Student: The target is a DUF4019 domain-containing protein from a Betaproteobacteria bacterium: MIRSFRNRAQRSVAVICAAWLVAGFALAQDPKATAAQGAAREWLALADRADAQASWSAAGKKFQAAMPVTGWADALAKARTPMGSVKSRTIFKTDFTKSFPGAPDGDYALIVYTTRFANKAEGHETLTLERESDGKWRVVGYFIR

The starting minibinder is: MSIIDKIEEKLKEKIGPDYKEVLEFLKEIIGDDDDDDILLIIFVFKDKNGKYYTIYYYKDSDITIQ

Computed backbone of the complex, before any changes:
């Protein structure tokens, strides 16, 4: 039979991996990755408890400019409530880039997760974070599949 | 029509022929295969003139670029 699994899940993962960048194995523990992953973890904790105001306030300026908190609250509720609570969340990949289509050069992190929700055994989340001028990593994008 | 096809149409309308680079990067984040299971997209981009936009979609919503 047919392929049934999950070309899209695998392809999404493959697209983000930029696999030849793994030449930086020894750099997997660099302080920038730790900082971006820590900021992402803290932000996700707010989103996981459906705290739209806190997660909006903690997000980066580009995130806040893109939508009012009421729009974010609606999006968060509609995207996450049916999924139920997070049972596990594992970083699959973290990539850094200084350029982003349609954005000026800067420090961006893309963090891909495999997430098990109570009502979805295999979810995928991607966070995009920007290192803002004060040196802190803040969420500017969020994708769930 | 897929979510990606709808986003492509709105990008063409919003930023004109330069949409392709933005669309290709979006596809790298979300994939370009079967997309009927996408629950949320918040994706910020900039046009060639430096103006910022966000693609904003959640399950069963309209797609907004603003």
């Amino acid at each position: 039979m047919i392929r049934s699994f999950r070309n899209r899940a695998q392809r999404s993962v493959a697209v983000i991996c930029a696999a030849w960048l793994v030449a930086g194995f020894a750099l997997a523990q660099d302080p920038k990755a730790t900082a971006a992953q820590g900021a992402a973890r803290e932000w996700l904790a707010l989103a996981d408890r459906a705290d739209a105001q806190a997660s909006w306030s903690a997000a980066g300026k580009k995130f806040q400019a893109a939508m009012p908190v009421t729009g974010w609250a609606d999006a968060l509720a509609k995207a996450r409530t049916p999924m139920g609570s997070v049972k596990s969340r594992t970083i699959f990949k973290t990539d850094f880039t200084k350029s982003f289509p349609g954005a000026p050069d800067g420090d961006y992190a893309l963090i891909v997760y495999t997430t098990r929700f109570a009502n979805k055994a295999e979810g995928h989340e991607t966070l995009t974070l920007e290192r803002e001028s004060d040196g802190k990593w803040r969420v500017v994008g969020y994708f769930i599949r | 029509m897929s979510i990606i096809d709808k986003i492509e149409e709105k990008l063409k309308e919003k930023i004109g022929p330069d949409y392709k680079e933005v669309l290709e990067f979006l596809k790298e984040i979300i994939g370009d295969d079967d997309d009927d299971d996408i629950l949320l997209i918040i994706f910020v981009f900039k046009d060639k003139n430096g103006k910022y936009y966000t693609i904003y979609y959640y399950k069963d919503s309209d797609i907004t670029i603003q």

Where do they meet?

Tutor: The binder's first strand pairs with the target's strand at Y142 and I144. Its sheet covers target helix residues including F63, M67 and W72, while its second helix lies against target F100, P101 and F143. All structures and binding effects here come from computation rather than measurement. Each candidate edits the parent, the best binder so far.

Student: Does V44H with Y58V reduce the binder's affinity?

Tutor: No, predicted affinity stays about level, and the parent stays. On the first strand, H44 adds a hydrogen bond to target V140's backbone. On the second, V58 loses tyrosine's hydrogen bond to target D74. The effects may cancel.

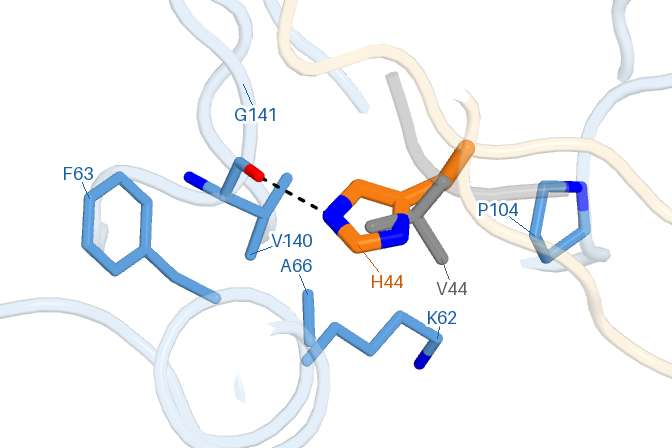
V44H near target K62 and V140, with the old side chain gray, the new one orange and target residues blue. Only one of the repeated predictions is pictured each time, with dashes for its possible hydrogen bonds; some don't hold up in repeat predictions, and the text doesn't count them.

Student: How is binding affected by D32V with L40Y?

Tutor: Very negatively in the prediction, which finds no reliable bound arrangement. Loop residue D32 has no steady contact, but L40 nestles against target A79, Y142 and I144. Tyrosine may be too bulky there, though either edit could be responsible.

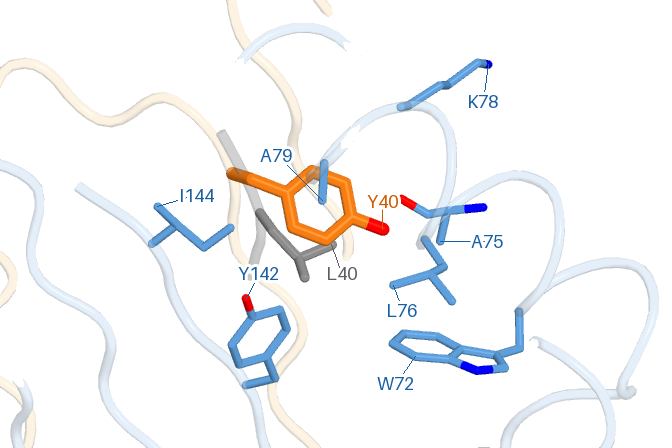
L40Y with target A79, Y142 and I144.

Student: Would skipping I42L with F43H mean missing a better binder?

Tutor: No, predicted binding falls sharply. L42 keeps isoleucine's contacts with target F63, M67 and W72, and H43 newly reaches target F100 and F143. Those contacts don't explain the fall. Perhaps the strand suffers from losing a beta-branched residue or a greasy ring.

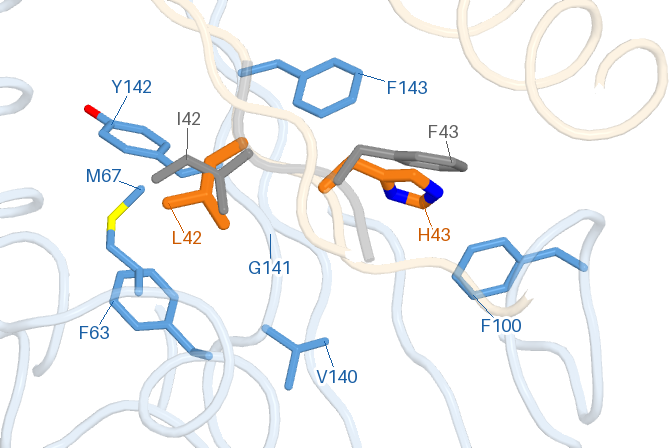
I42L and F43H with target F63, M67, F100 and F143.

Student: Does D32N with K46R give better affinity than the parent has?

Tutor: No, poorer predicted affinity. N32 only grazes target R145. Late in the first strand, R46 keeps the backbone bond to target G102 but loses contact with A103. Neither edit is isolated.

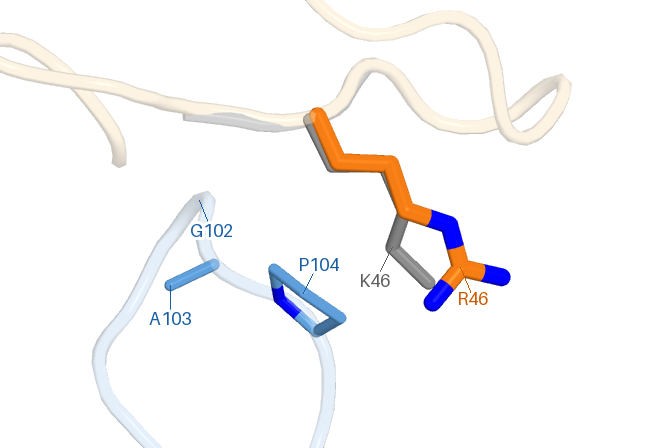
K46R beside target G102, A103 and P104.

Student: After D34Y with I41F, how well does it bind?

Tutor: Probably far less well. F41 still touches target F143, but binder residues 30, 34 and 37 lose their polar bonds to target R145. Removing a loop acid may unsettle the grip on that arginine.

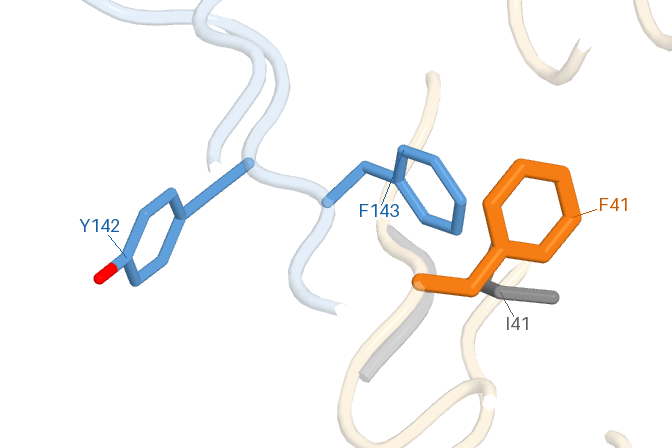
I41F beside target Y142 and F143.

Student: Does F25Y with L40F reduce affinity?

Tutor: Yes, greatly, in the prediction. On the helix, Y25 keeps its contacts with target F100 and P101. F40 adds target W72 and A75, while binder Y58 swaps its hydrogen bond from target D74 to K78. The larger ring may crowd its neighbours.

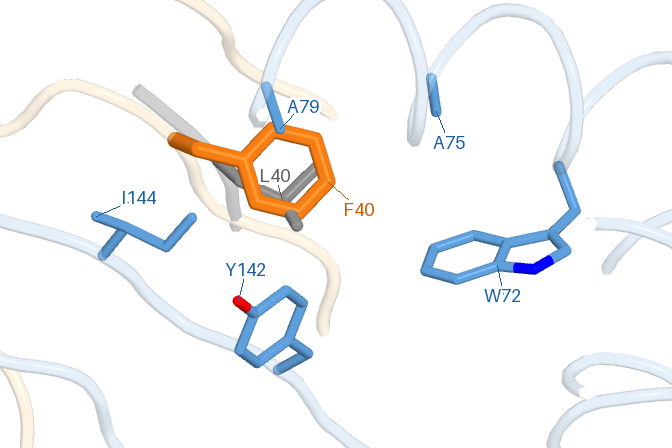
L40F among target W72, A75, A79, Y142 and I144.

Student: How do D32N and F45M affect binding?

Tutor: Very negatively, as modelled. N32 makes no steady contact, M45 settles against target G102, and binder D37 loses its salt bridge to target R145. F45 hardly meets the target, so its ring may support the binder's own fold.

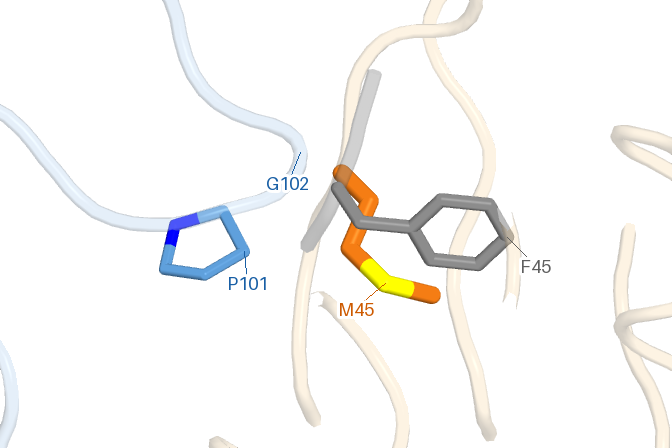
F45M near target P101 and G102.

Student: I'm tempted to drop F25Y with T54V. Would I miss a better binder?

Tutor: Yes, it is predicted to bind better and becomes the parent. Y25 keeps target F100 and trades P101 for G102 and A103. On the second strand, V54 still meets target A66, with a methyl replacing a hydroxyl, which plausibly suits that nonpolar neighbour. Neither edit earns sole credit, but L40F now looks the likelier cause of the earlier F25Y candidate's drop.

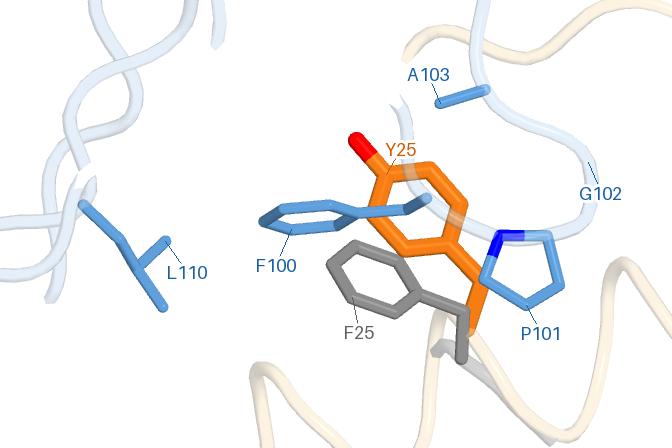
F25Y with target F100, P101, G102 and A103.

Student: Does I38L give better affinity than this parent has?

Tutor: No, the modelled affinity is poorer. This loop residue leaves target F143 for R145. Isoleucine's branching apparently fits the aromatic ring better, even though other binder residues pick up F143.

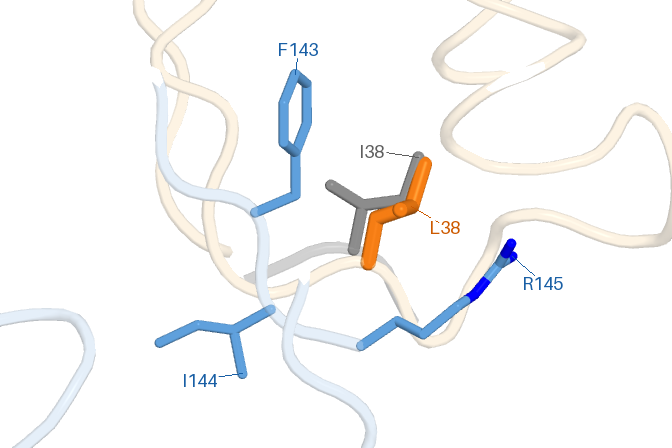
I38L beside target F143 and R145.

Student: After I41T with V44L, how well does it bind?

Tutor: Much less well, the prediction says. T41 only brushes target F143, where isoleucine rests against it, while L44 keeps target K62. Lost hydrophobic cover is a plausible cause, though V44L may contribute.

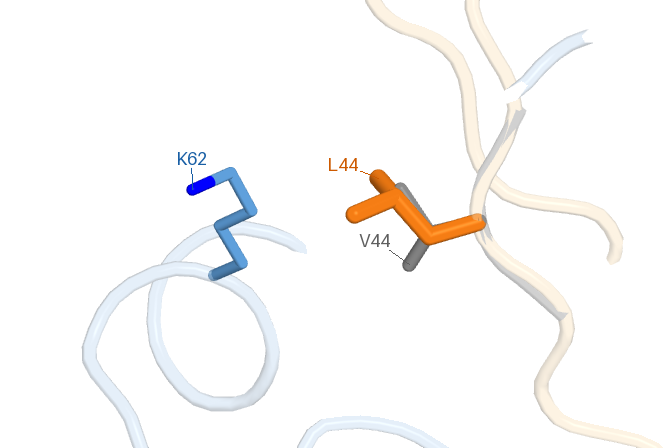
V44L beside target K62, with the old binder laid onto the new pose.

Student: Does I42N reduce affinity?

Tutor: Yes, the predicted loss is large. The backbone bond to target Y142 survives, but contacts with F63, M67 and W72 vanish. A polar amide seems a poor match for that greasy pocket.

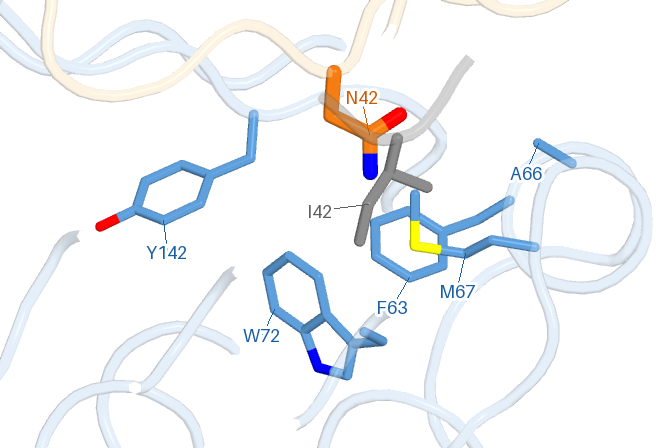
I42N with target F63, M67, W72 and Y142.

Student: How is binding affected by Y25W with I29W?

Tutor: Negatively, by computation. W25 trades target G102 and A103 for P101. W29 spreads onto target G141 through F143 and hydrogen-bonds to T128. Yet backbone bonds to target G102 and R145 disappear, suggesting that the big helix side chains displace the binder.

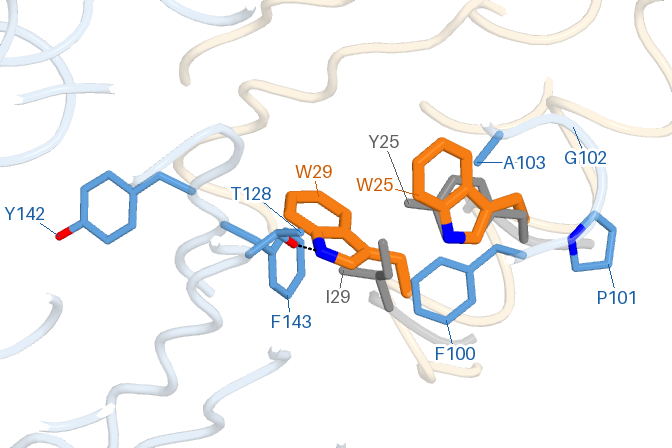
I29W and Y25W with target F100, P101, T128 and F143.

Student: If I leave out I38W with Y52D, do I lose a better binder?

Tutor: No, expected binding is about the same, so the parent stays. W38 keeps target F143 and adds I144 and R145. On the second strand, D52 gives up most of tyrosine's contact with target K62 and P104. Gain and loss may balance.

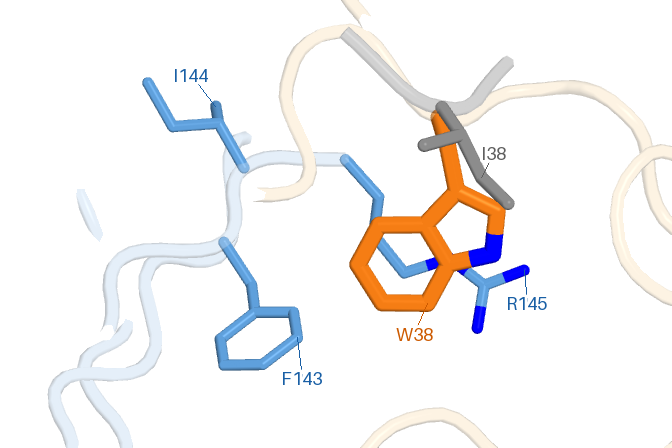
I38W against target F143, I144 and R145.

Student: Does L39E with I42V give better affinity than the parent has?

Tutor: Yes, better predicted affinity, and both edits carry forward. E39 keeps the backbone bond to target I144 and adds a salt bridge to K120. V42 still touches target F63, M67 and W72, staying hydrophobic and beta-branched. The charge pair is an appealing explanation, but it isn't isolated.

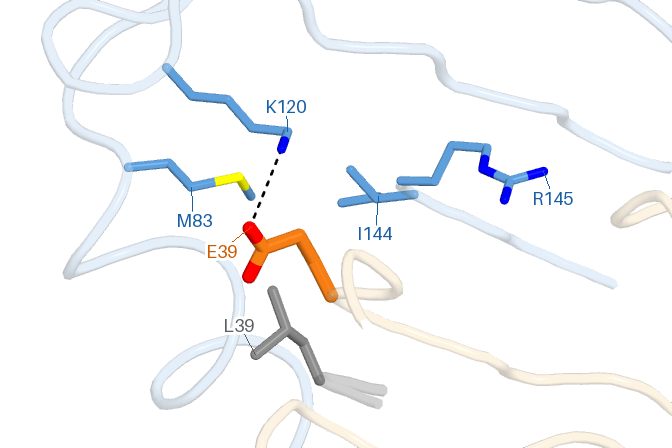
L39E with target M83, K120, I144 and R145.

Student: After Q66Y, how well does it bind?

Tutor: Probably less well. At the end of the third strand, tyrosine lies against target M67 and P68, where glutamine makes only glancing contact. Binder V44 loses target A66, so the ring may shift the sheet.

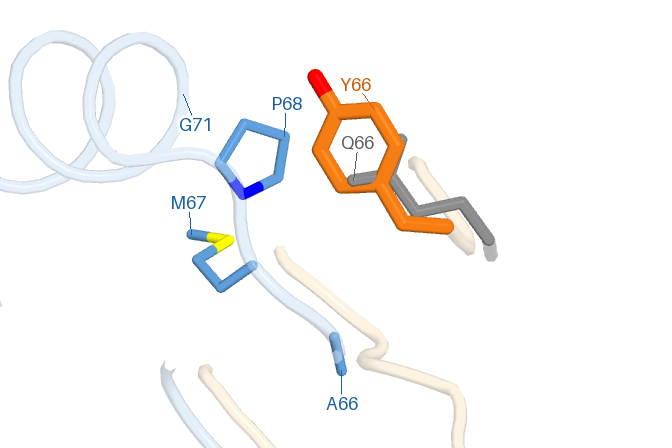
Q66Y near target A66, M67 and P68.

Student: Does E21K with D35M reduce affinity?

Tutor: Yes, predicted affinity falls. On the helix, K21 nearly loses target P101, and in the loop, M35 forfeits the salt bridge to target R145. Either loss could matter.

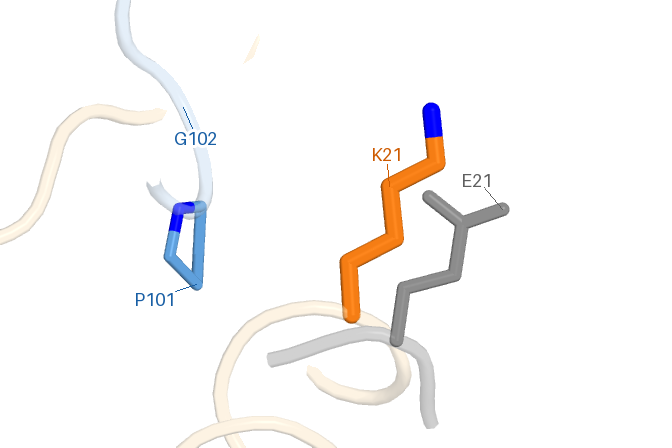
E21K near target P101 and G102.

Student: How is binding affected by V44S with Y53S?

Tutor: It isn't, really, in the prediction, so the parent stands. S44 exchanges contact with target K62 and A66 for a hydrogen bond to V140's backbone, the bond histidine also makes. Position 53 only skims target A66 either way.

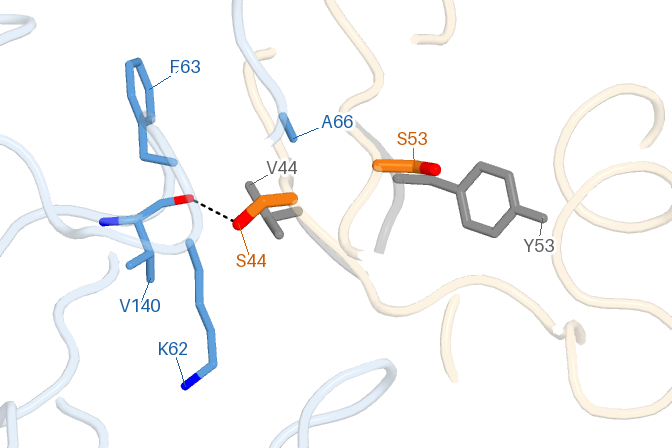
V44S and Y53S with target K62, A66 and V140.

Student: Would dropping K46E mean missing a better binder?

Tutor: Yes, keep it; predicted binding improves, making it the parent. E46 retains target P104 but loses A103 and the backbone bond to G102, while binder E24 gains target P101 and Y52 gains A65. The contacts don't clearly explain the improvement. Negative charge may suit nearby target K62, but no salt bridge appears.

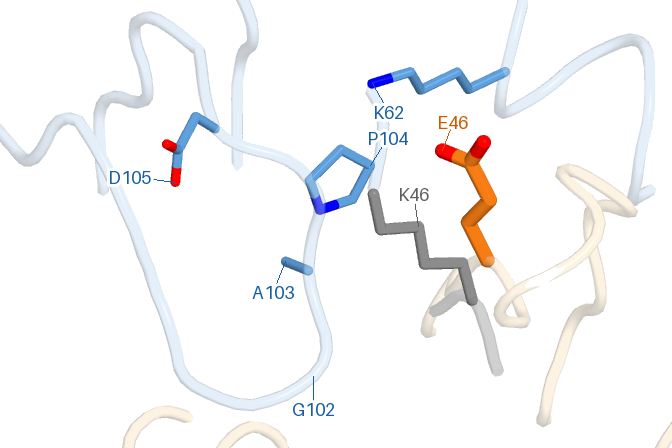
K46E with target K62, G102, P104 and D105.

Student: Which design comes out best overall?

Tutor: That one, carrying F25Y, L39E, I42V, K46E and T54V. It is predicted to bind far better than the start, with a confidently modelled interface: MSIIDKIEEKLKEKIGPDYKEVLEYLKEIIGDDDDDDIELIVFVFEDKNGKYYVIYYYKDSDITIQ

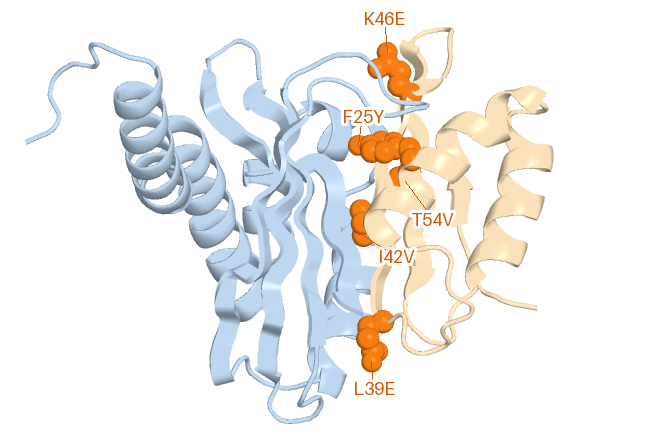
The final complex, with the target pale blue, the binder pale orange and side chains that differ from the start as orange spheres.

Student: So what does this target want from a binder?

Tutor: The predictions favor a strand whose backbone pairs with target Y142 and I144 through binder positions 39, 40 and 42. They favor leucine at 40, a beta-branched hydrophobe at 42 facing target F63 and W72, and isoleucines at 38 and 41 against target F143.

Around that core, the best design has Y25 on target F100, V54 on target A66, and acids at 35 and 39 pairing with target R145 and K120. Glutamate is favored over lysine at 46, and position 44 appears to tolerate polar side chains that bond to target V140.

Avoid asparagine at 42, leucine at 38 and tyrosine at 66. On weaker evidence from paired edits, avoid aromatics at 40, tryptophans at 25 and 29, replacing I41, F43 or F45, and removing loop acids. Extra contacts alone don't reliably improve predicted binding.